The target was a PAAR domain-containing protein from Ralstonia.

Target sequence: MRRNFLKKGDGSTVGAEVLEGEETCTHNGTALAFIGAKVYCHACKTVGLIAAQGPRWPDFMMEKEQALEGDVCICKCQPPPIMIASQNDSFQSFEHHELAALGFGESSNPLRTALSATRHFNACSSYDEQAHLVSAALEGIPYYIETEDGRTFSGRVPANGLLPRIDTQGEEPYTVLWGDEALAKQTEAQA

Starting minibinder sequence: SAYKELYRKYWLIRQGERGGEGWHRLSSREKRRLLRKFKRDVRRDGRRLSRREKRAIKRDLRRMMRHSPRKDGSVEEVAEEVERELDQ

Structure prediction before any mutation:
Amino acid sequence: MRRNFLKKGDGSTVGAEVLEGEETCTHNGTALAFIGAKVYCHACKTVGLIAAQGPRWPDFMMEKEQALEGDVCICKCQPPPIMIASQNDSFQSFEHHELAALGFGESSNPLRTALSATRHFNACSSYDEQAHLVSAALEGIPYYIETEDGRTFSGRVPANGLLPRIDTQGEEPYTVLWGDEALAKQTEAQA
Amino acid sequence: SAYKELYRKYWLIRQGERGGEGWHRLSSREKRRLLRKFKRDVRRDGRRLSRREKRAIKRDLRRMMRHSPRKDGSVEEVAEEVERELDQ
């Protein structure tokens, strides 16, 4: 199981932008995010903070703890949005016995676990943000997106982790279904 | 600065030199080799660090050792050597 590092500019399940990172520690020139880093949440239009959840190894950058894909954004959204990494070549990895020793189950990727079951998110997108809302950790997870103007987008997260772009006129809300709910909705639409 | 340069080298050790899987996945032999490499960097450049900067690196190193999934006394010994080098 892998948890990719978050970095400045990374998004969330509802549309977001990580606003800060530790400039001494970078991935391809972009500062890595840390627990407590500021995030602008497009869905609720507030600045939130990254909070830790799930299994992790201690990794610190100038006394700030490394933020990981699957951490949450503490903002006005309920449930809290889940952070998504834009890269997959810097990560923490966990074996099954290590997850058990840390007090977690075998399938303890917080992002994948949250989105594999029945999940409903209220999201808000701006222009071109949906293309960046995906992780390779989500490959094969069903999605169903419905915009406020009635457009629908569905399928499974591809191997490259990119969803289709969704044009909006500014920050407009949309509904995202993941996992079994998304699959049920896709099947219903094809009937 | 000297602190940022030395910390970046320490960060690379935490990632492993190849990137990807990071420190906690490395063998004890690889961990000791990387710590000894970092010790040499500290011997060369560590005197340019402030007392606060040295404490920050030592704290992070201790956290990394304390939470290791497989404790190894030989790795901890080399980590202590790095801490002693920082105190010089």

All structures and effects on binding described here were computed, and none was measured.

## Variant 1: H24I

Binder His24, in a loop, rested against target Trp57 and Pro58. Replacing it with isoleucine was predicted to be harmless but no improvement, so the parent was kept. Ile24 touched only Trp57, suggesting that a hydrophobic side chain could stand in for the ring.

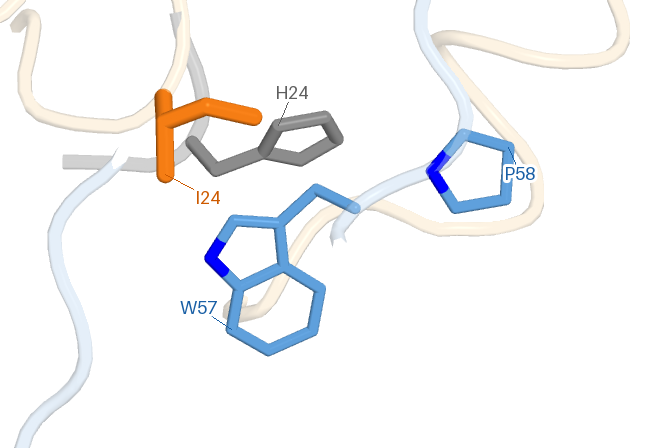
H24I beside target Trp57 and Pro58, with the old side chain gray, the new one orange and target residues blue. In every panel, a dashed line is a polar contact in that particular model; the text follows the consensus of the predictions, so the two can differ.

## Variant 2: R8L+R14K+E21L+G22D

In binder helix 1, Arg8 grazed target Glu23 and Thr24, while Arg14 lay against target Phe60 and hydrogen-bonded to its backbone. In the binder loop, Glu21 contacted target Phe91, which Gly22 only brushed. The variant ranked far worse. It could not be placed reliably on the target, so no contact or single mutation could be blamed.

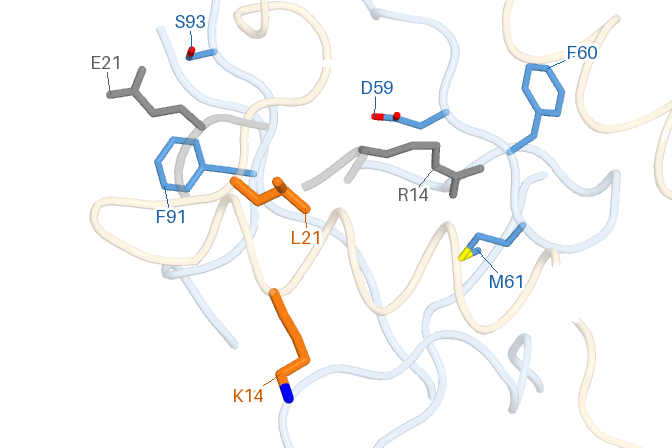
E21L and R14K laid onto the parent's pose, near target Asp59, Phe60 and Phe91.

## Variant 3: A56R

Ala56, in binder helix 3, sat against target Glu63. Arginine here was predicted to stabilize the complex, and this variant became the parent. Arg56 kept the contact and added a salt bridge, a charge pairing that probably explained the gain. Elsewhere, binder His24 traded its contact with target Trp57 for a hydrogen bond to Asp59, and binder Asp60 gained one to the target's Met62 backbone.

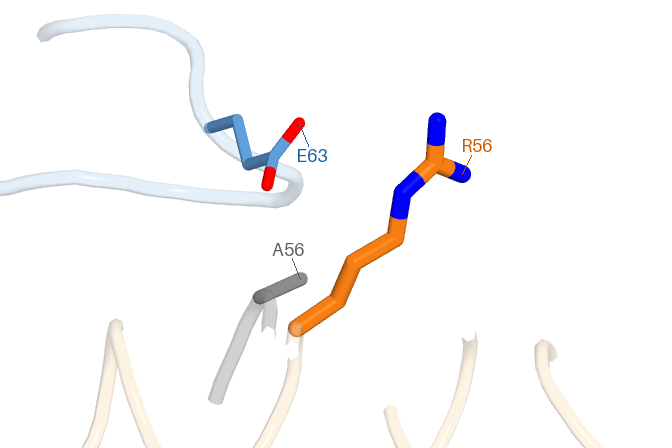
A56R beside target Glu63.

## Variant 4: Y7L+Q15H+E21Q+R25Y

Binder Tyr7, in helix 1, nestled among target Thr24, Cys25, Met61 and Met62, hydrogen-bonding to the Met62 backbone, while binder Gln15 skimmed target Thr26 and Leu32. In the binder loop, Glu21 met target Phe91 and Ser93, and Arg25 paired with target Glu98. Together the mutations were predicted to be very harmful. No dependable binding arrangement emerged; losing the tyrosine ring or the arginine charge may have contributed.

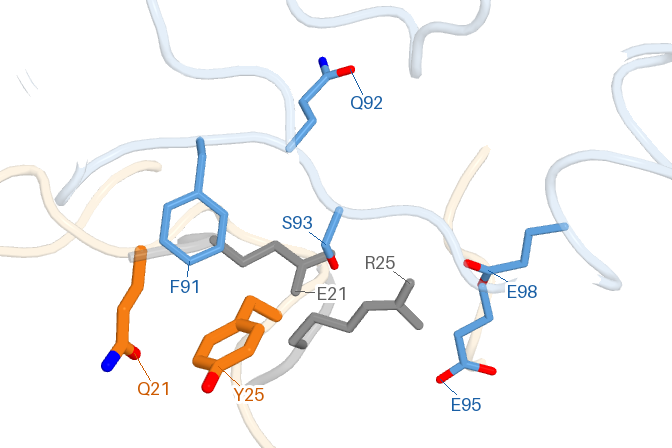
R25Y and E21Q laid onto the parent's pose, near target Phe91, Ser93, Glu95 and Glu98.

## Variant 5: H24Y

In the parent, binder His24 hydrogen-bonded to target Asp59. Tyrosine left the modelled interaction about as strong, and the parent stayed. Tyr24 leaned on target Trp57 and hydrogen-bonded to the Pro58 backbone, apparently an even exchange for the lost bond.

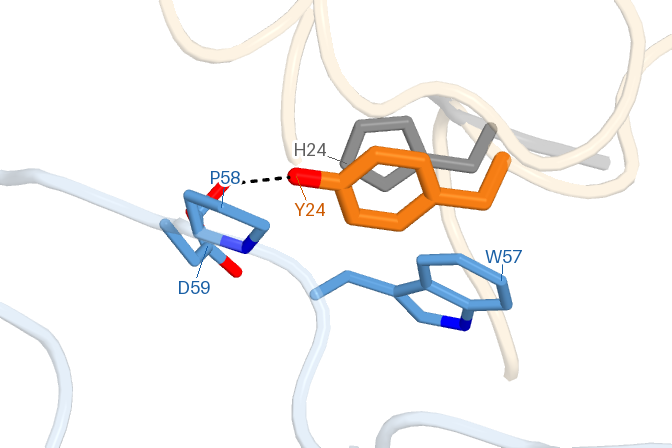
H24Y with target Trp57, Pro58 and Asp59.

## Variant 6: R8T+W11Y+G20Y+R25N

In binder helix 1, Arg8 brushed target Thr24, and Trp11 covered target Cys25, Leu32 and Met61. In the binder loop, Gly20 bonded backbone to backbone with target Asp89 and Phe91, and Arg25 paired with target Glu98. The modelled interaction became much weaker.

Thr8 and Tyr20 preserved the old contacts, but Tyr11 no longer reached target Met61, and Asn25 exchanged the salt bridge for hydrogen bonds to target Ser93. Reduced hydrophobic coverage and the lost charge were both plausible causes, though neither was isolated.

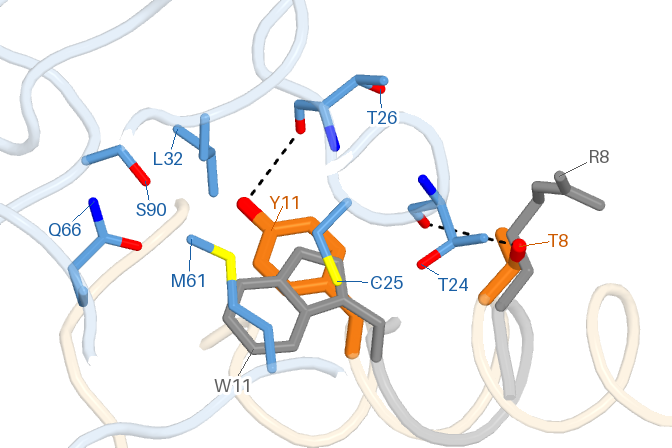
W11Y and R8T near target Thr24, Cys25, Leu32 and Met61.

## Variant 7: R8P+R59Q+D60L+R63I

Binder Arg8 lightly touched target Thr24. In binder helix 3, Arg59 formed a salt bridge with target Glu63, Asp60 and Arg63 lay against target Phe60, and Asp60 also hydrogen-bonded to the target backbone at Met62 and Glu63. This set was predicted to destabilize the complex severely. Its placement was too uncertain to assign contacts. Proline may have disturbed helix 1, and helix 3 lost charged groups suited to its partners.

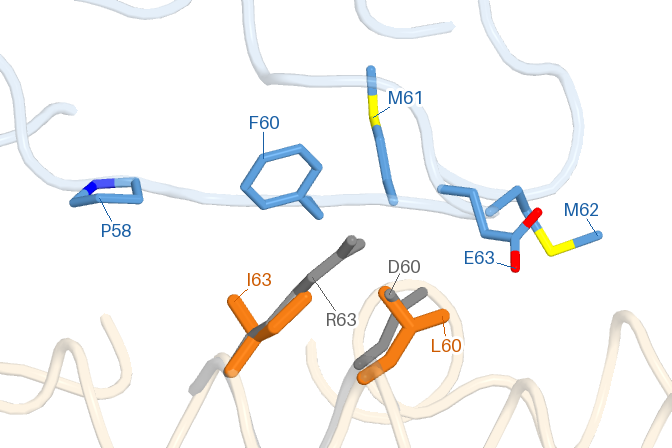
D60L and R63I laid onto the parent's pose, near target Phe60, Met62 and Glu63.

## Variant 8: H67Y

His67, in binder helix 3, rested on target Pro58. The tyrosine variant ranked worse. Tyr67 still met Pro58, so the local contact did not explain the result. Among shifts elsewhere, binder His24 lost its hydrogen bond to target Asp59, and binder Glu21 eased away from target Ser93.

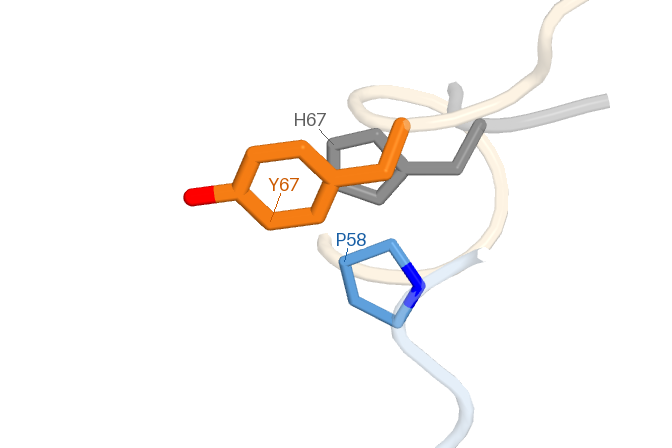
H67Y beside target Pro58.

## Variant 9: R14Q

Binder Arg14 lay against target Asp59 and formed a salt bridge with it. Glutamine was predicted to be harmful. Gln14 still touched Asp59 and hydrogen-bonded to the target's Phe60 backbone, while binder Tyr7 lost target Thr24 and Cys25. In this parent, the neutral hydrogen bond apparently did not make up for the charge pair.

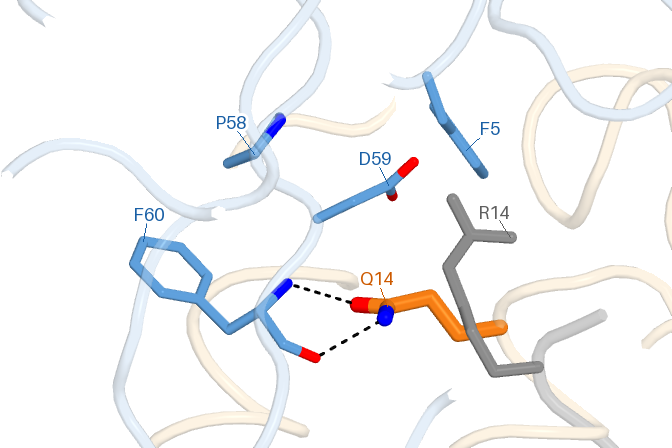
R14Q with target Phe5, Pro58, Asp59 and Phe60.

## Variant 10: R59L

Binder Arg59, like nearby Arg56, formed a salt bridge with target Glu63. With leucine in its place, the modelled interaction got weaker. Leu59 found no lasting partner on the target, probably because a shorter, nonpolar side chain offered little to a carboxylate.

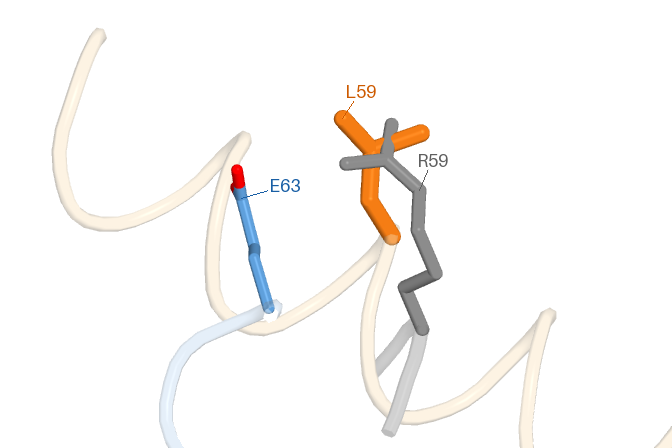
R59L beside target Glu63.

## Variant 11: R14Q+H24G+D60E+H67R

Binder Arg14 and His24 both engaged target Asp59. Binder Asp60 met target Phe60 and the Met62 and Glu63 backbone, and binder His67 touched target Pro58. The combination ranked far below the parent.

Gln14 and Gly24 made no persistent contact, Glu60 retained only the bond to the target's Glu63 backbone, and Arg67 stayed on target Pro58. The cumulative loss around target Asp59 and Phe60 was a likely cause.

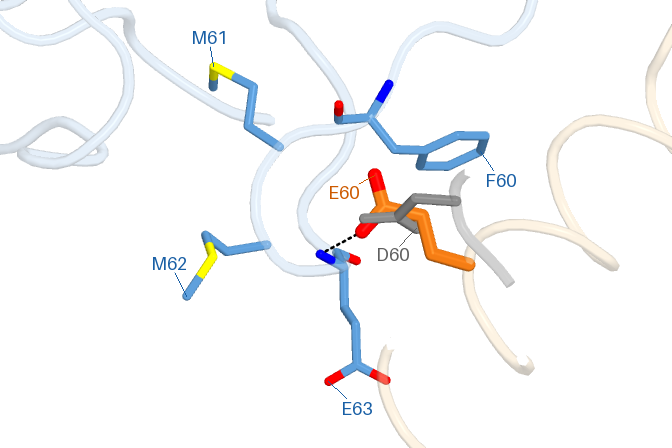
D60E with target Phe60, Met61, Met62 and Glu63.

## Variant 12: H67L

Leucine replaced the binder His67 ring that lay on target Pro58. The mutation was predicted to destabilize the complex. Leu67 reached target Trp57 as well as Pro58, so its own contacts gave no clear explanation. Farther away, binder Tyr7 and Glu21 lost their packing against target Thr24 and Ser93, respectively.

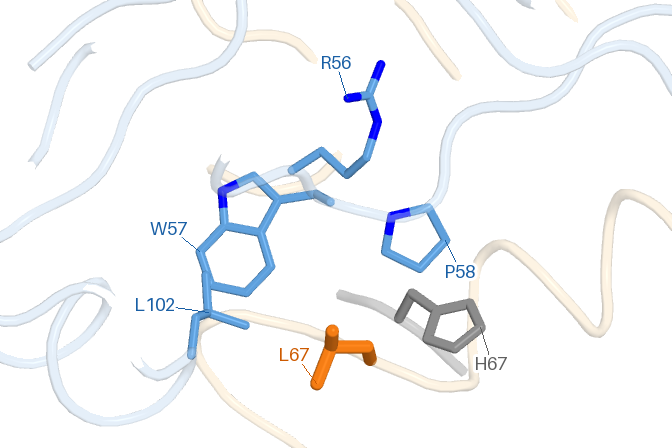
H67L near target Trp57, Pro58 and Leu102.

## Variant 13: R25P

Arg25, in the binder loop, paired with target Glu98. Proline made the modelled interaction far weaker. Pro25 touched target Trp57 instead, and the contacts of binder Arg14 and His24 with target Asp59 were disrupted. Removing the charge and constraining the loop's backbone may both have mattered.

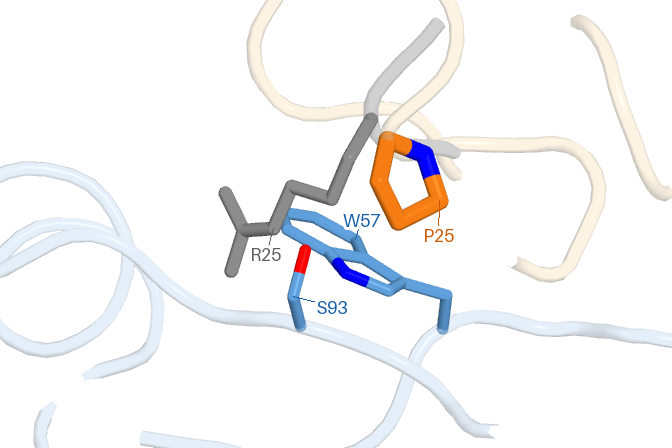
R25P near target Trp57 and Ser93, with the parent laid onto the variant's pose.

## Variant 14: H24G

This mutation removed the binder side chain that hydrogen-bonded to target Asp59. It was predicted to be harmful. Gly24 only grazed target Trp57 and Asp59, although binder Gly22 and Trp23 gained backbone hydrogen bonds to the target. Since isoleucine and tyrosine had been tolerated, the position probably needed bulk, either for contact or to steady the loop.

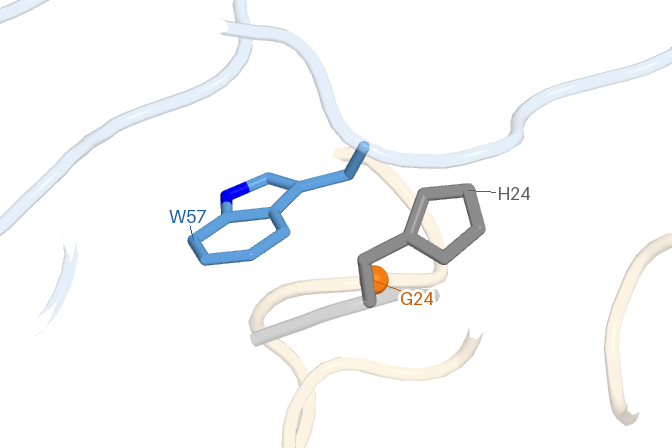
H24G near target Trp57, with the parent laid onto the variant's pose.

## Variant 15: Y10F+R14Q+H24Y+H67Y

Tyr10, in binder helix 1, had no regular partner on the target. Binder Arg14 and His24 engaged target Asp59, and binder His67 rested on target Pro58. These mutations were predicted to stabilize the complex greatly, and all were carried forward.

Phe10 likewise made no lasting contact. Gln14 touched target Asp59 and hydrogen-bonded to the Phe60 backbone. Tyr24 lay against target Trp57 and Pro58 and bonded to the latter's backbone, while Tyr67 also met that proline. Binder Tyr3 gained a hydrogen bond to target Glu63, and binder Tyr7 shifted from target Thr24 and Cys25 toward Phe60.

Alone, R14Q and H67Y had ranked worse and H24Y about the same. They may have fitted this target loop better together, but Y10F was never tried separately, so no single mutation could be credited.

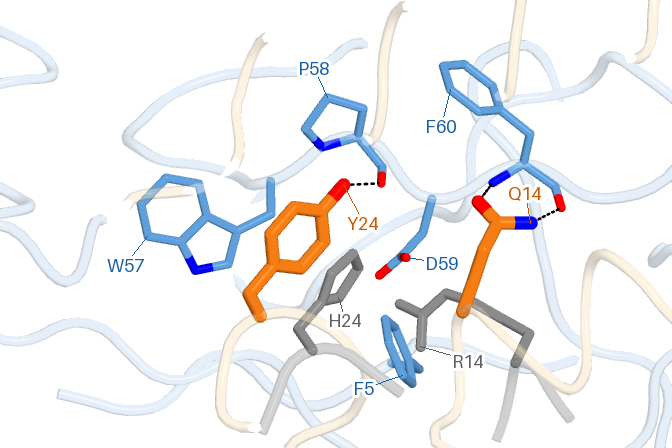
R14Q and H24Y with target Trp57, Pro58, Asp59 and Phe60.

## The resulting design

The best design carried Y10F+R14Q+H24Y+A56R+H67Y. It ranked far better than the start, with a confidently predicted interface.

Final sequence: SAYKELYRKFWLIQQGERGGEGWYRLSSREKRRLLRKFKRDVRRDGRRLSRREKRRIKRDLRRMMRYSPRKDGSVEEVAEEVERELDQ

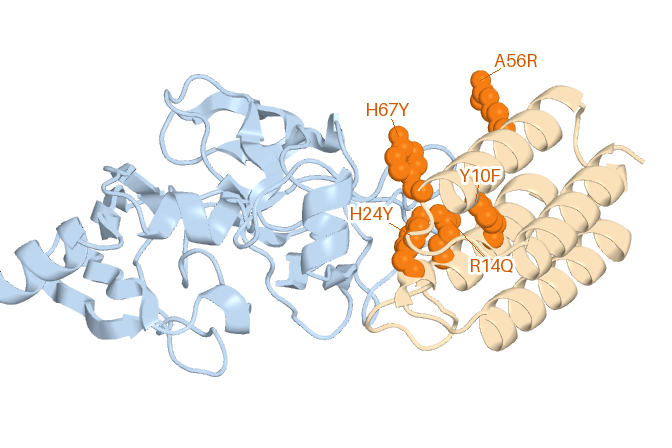
The final complex, with the target pale blue, the binder pale orange and side chains that differ from the start as orange spheres.

## What the predictions favored

The predictions favored a binder that followed the target loop from Trp57 to Glu63. At the acidic end, target Glu63 suited arginines at binder positions 56 and 59, each supported by a single mutation. At the other end, binder Tyr24 and Tyr67 supplied rings against target Pro58, and binder Gln14 offered an amide to the target backbone. Those were predicted to be helpful only as a set that included binder Phe10.

Other preferences rested on contacts and combined mutations, and were less certain. Large aromatics at binder positions 7 and 11 covered the hydrophobic surface around target Met61, while binder Asp60 and Arg63 lay against target Phe60. In the binder loop, the backbone at position 20 paired with target Asp89 and Phe91, Glu21 hydrogen-bonded to target Ser93, and Arg25 supplied positive charge to target Glu95 and Glu98.

On the binder, the predictions argued against glycine at 24, proline at 25, leucine at 59 or 67, and introducing either R14Q or H67Y alone.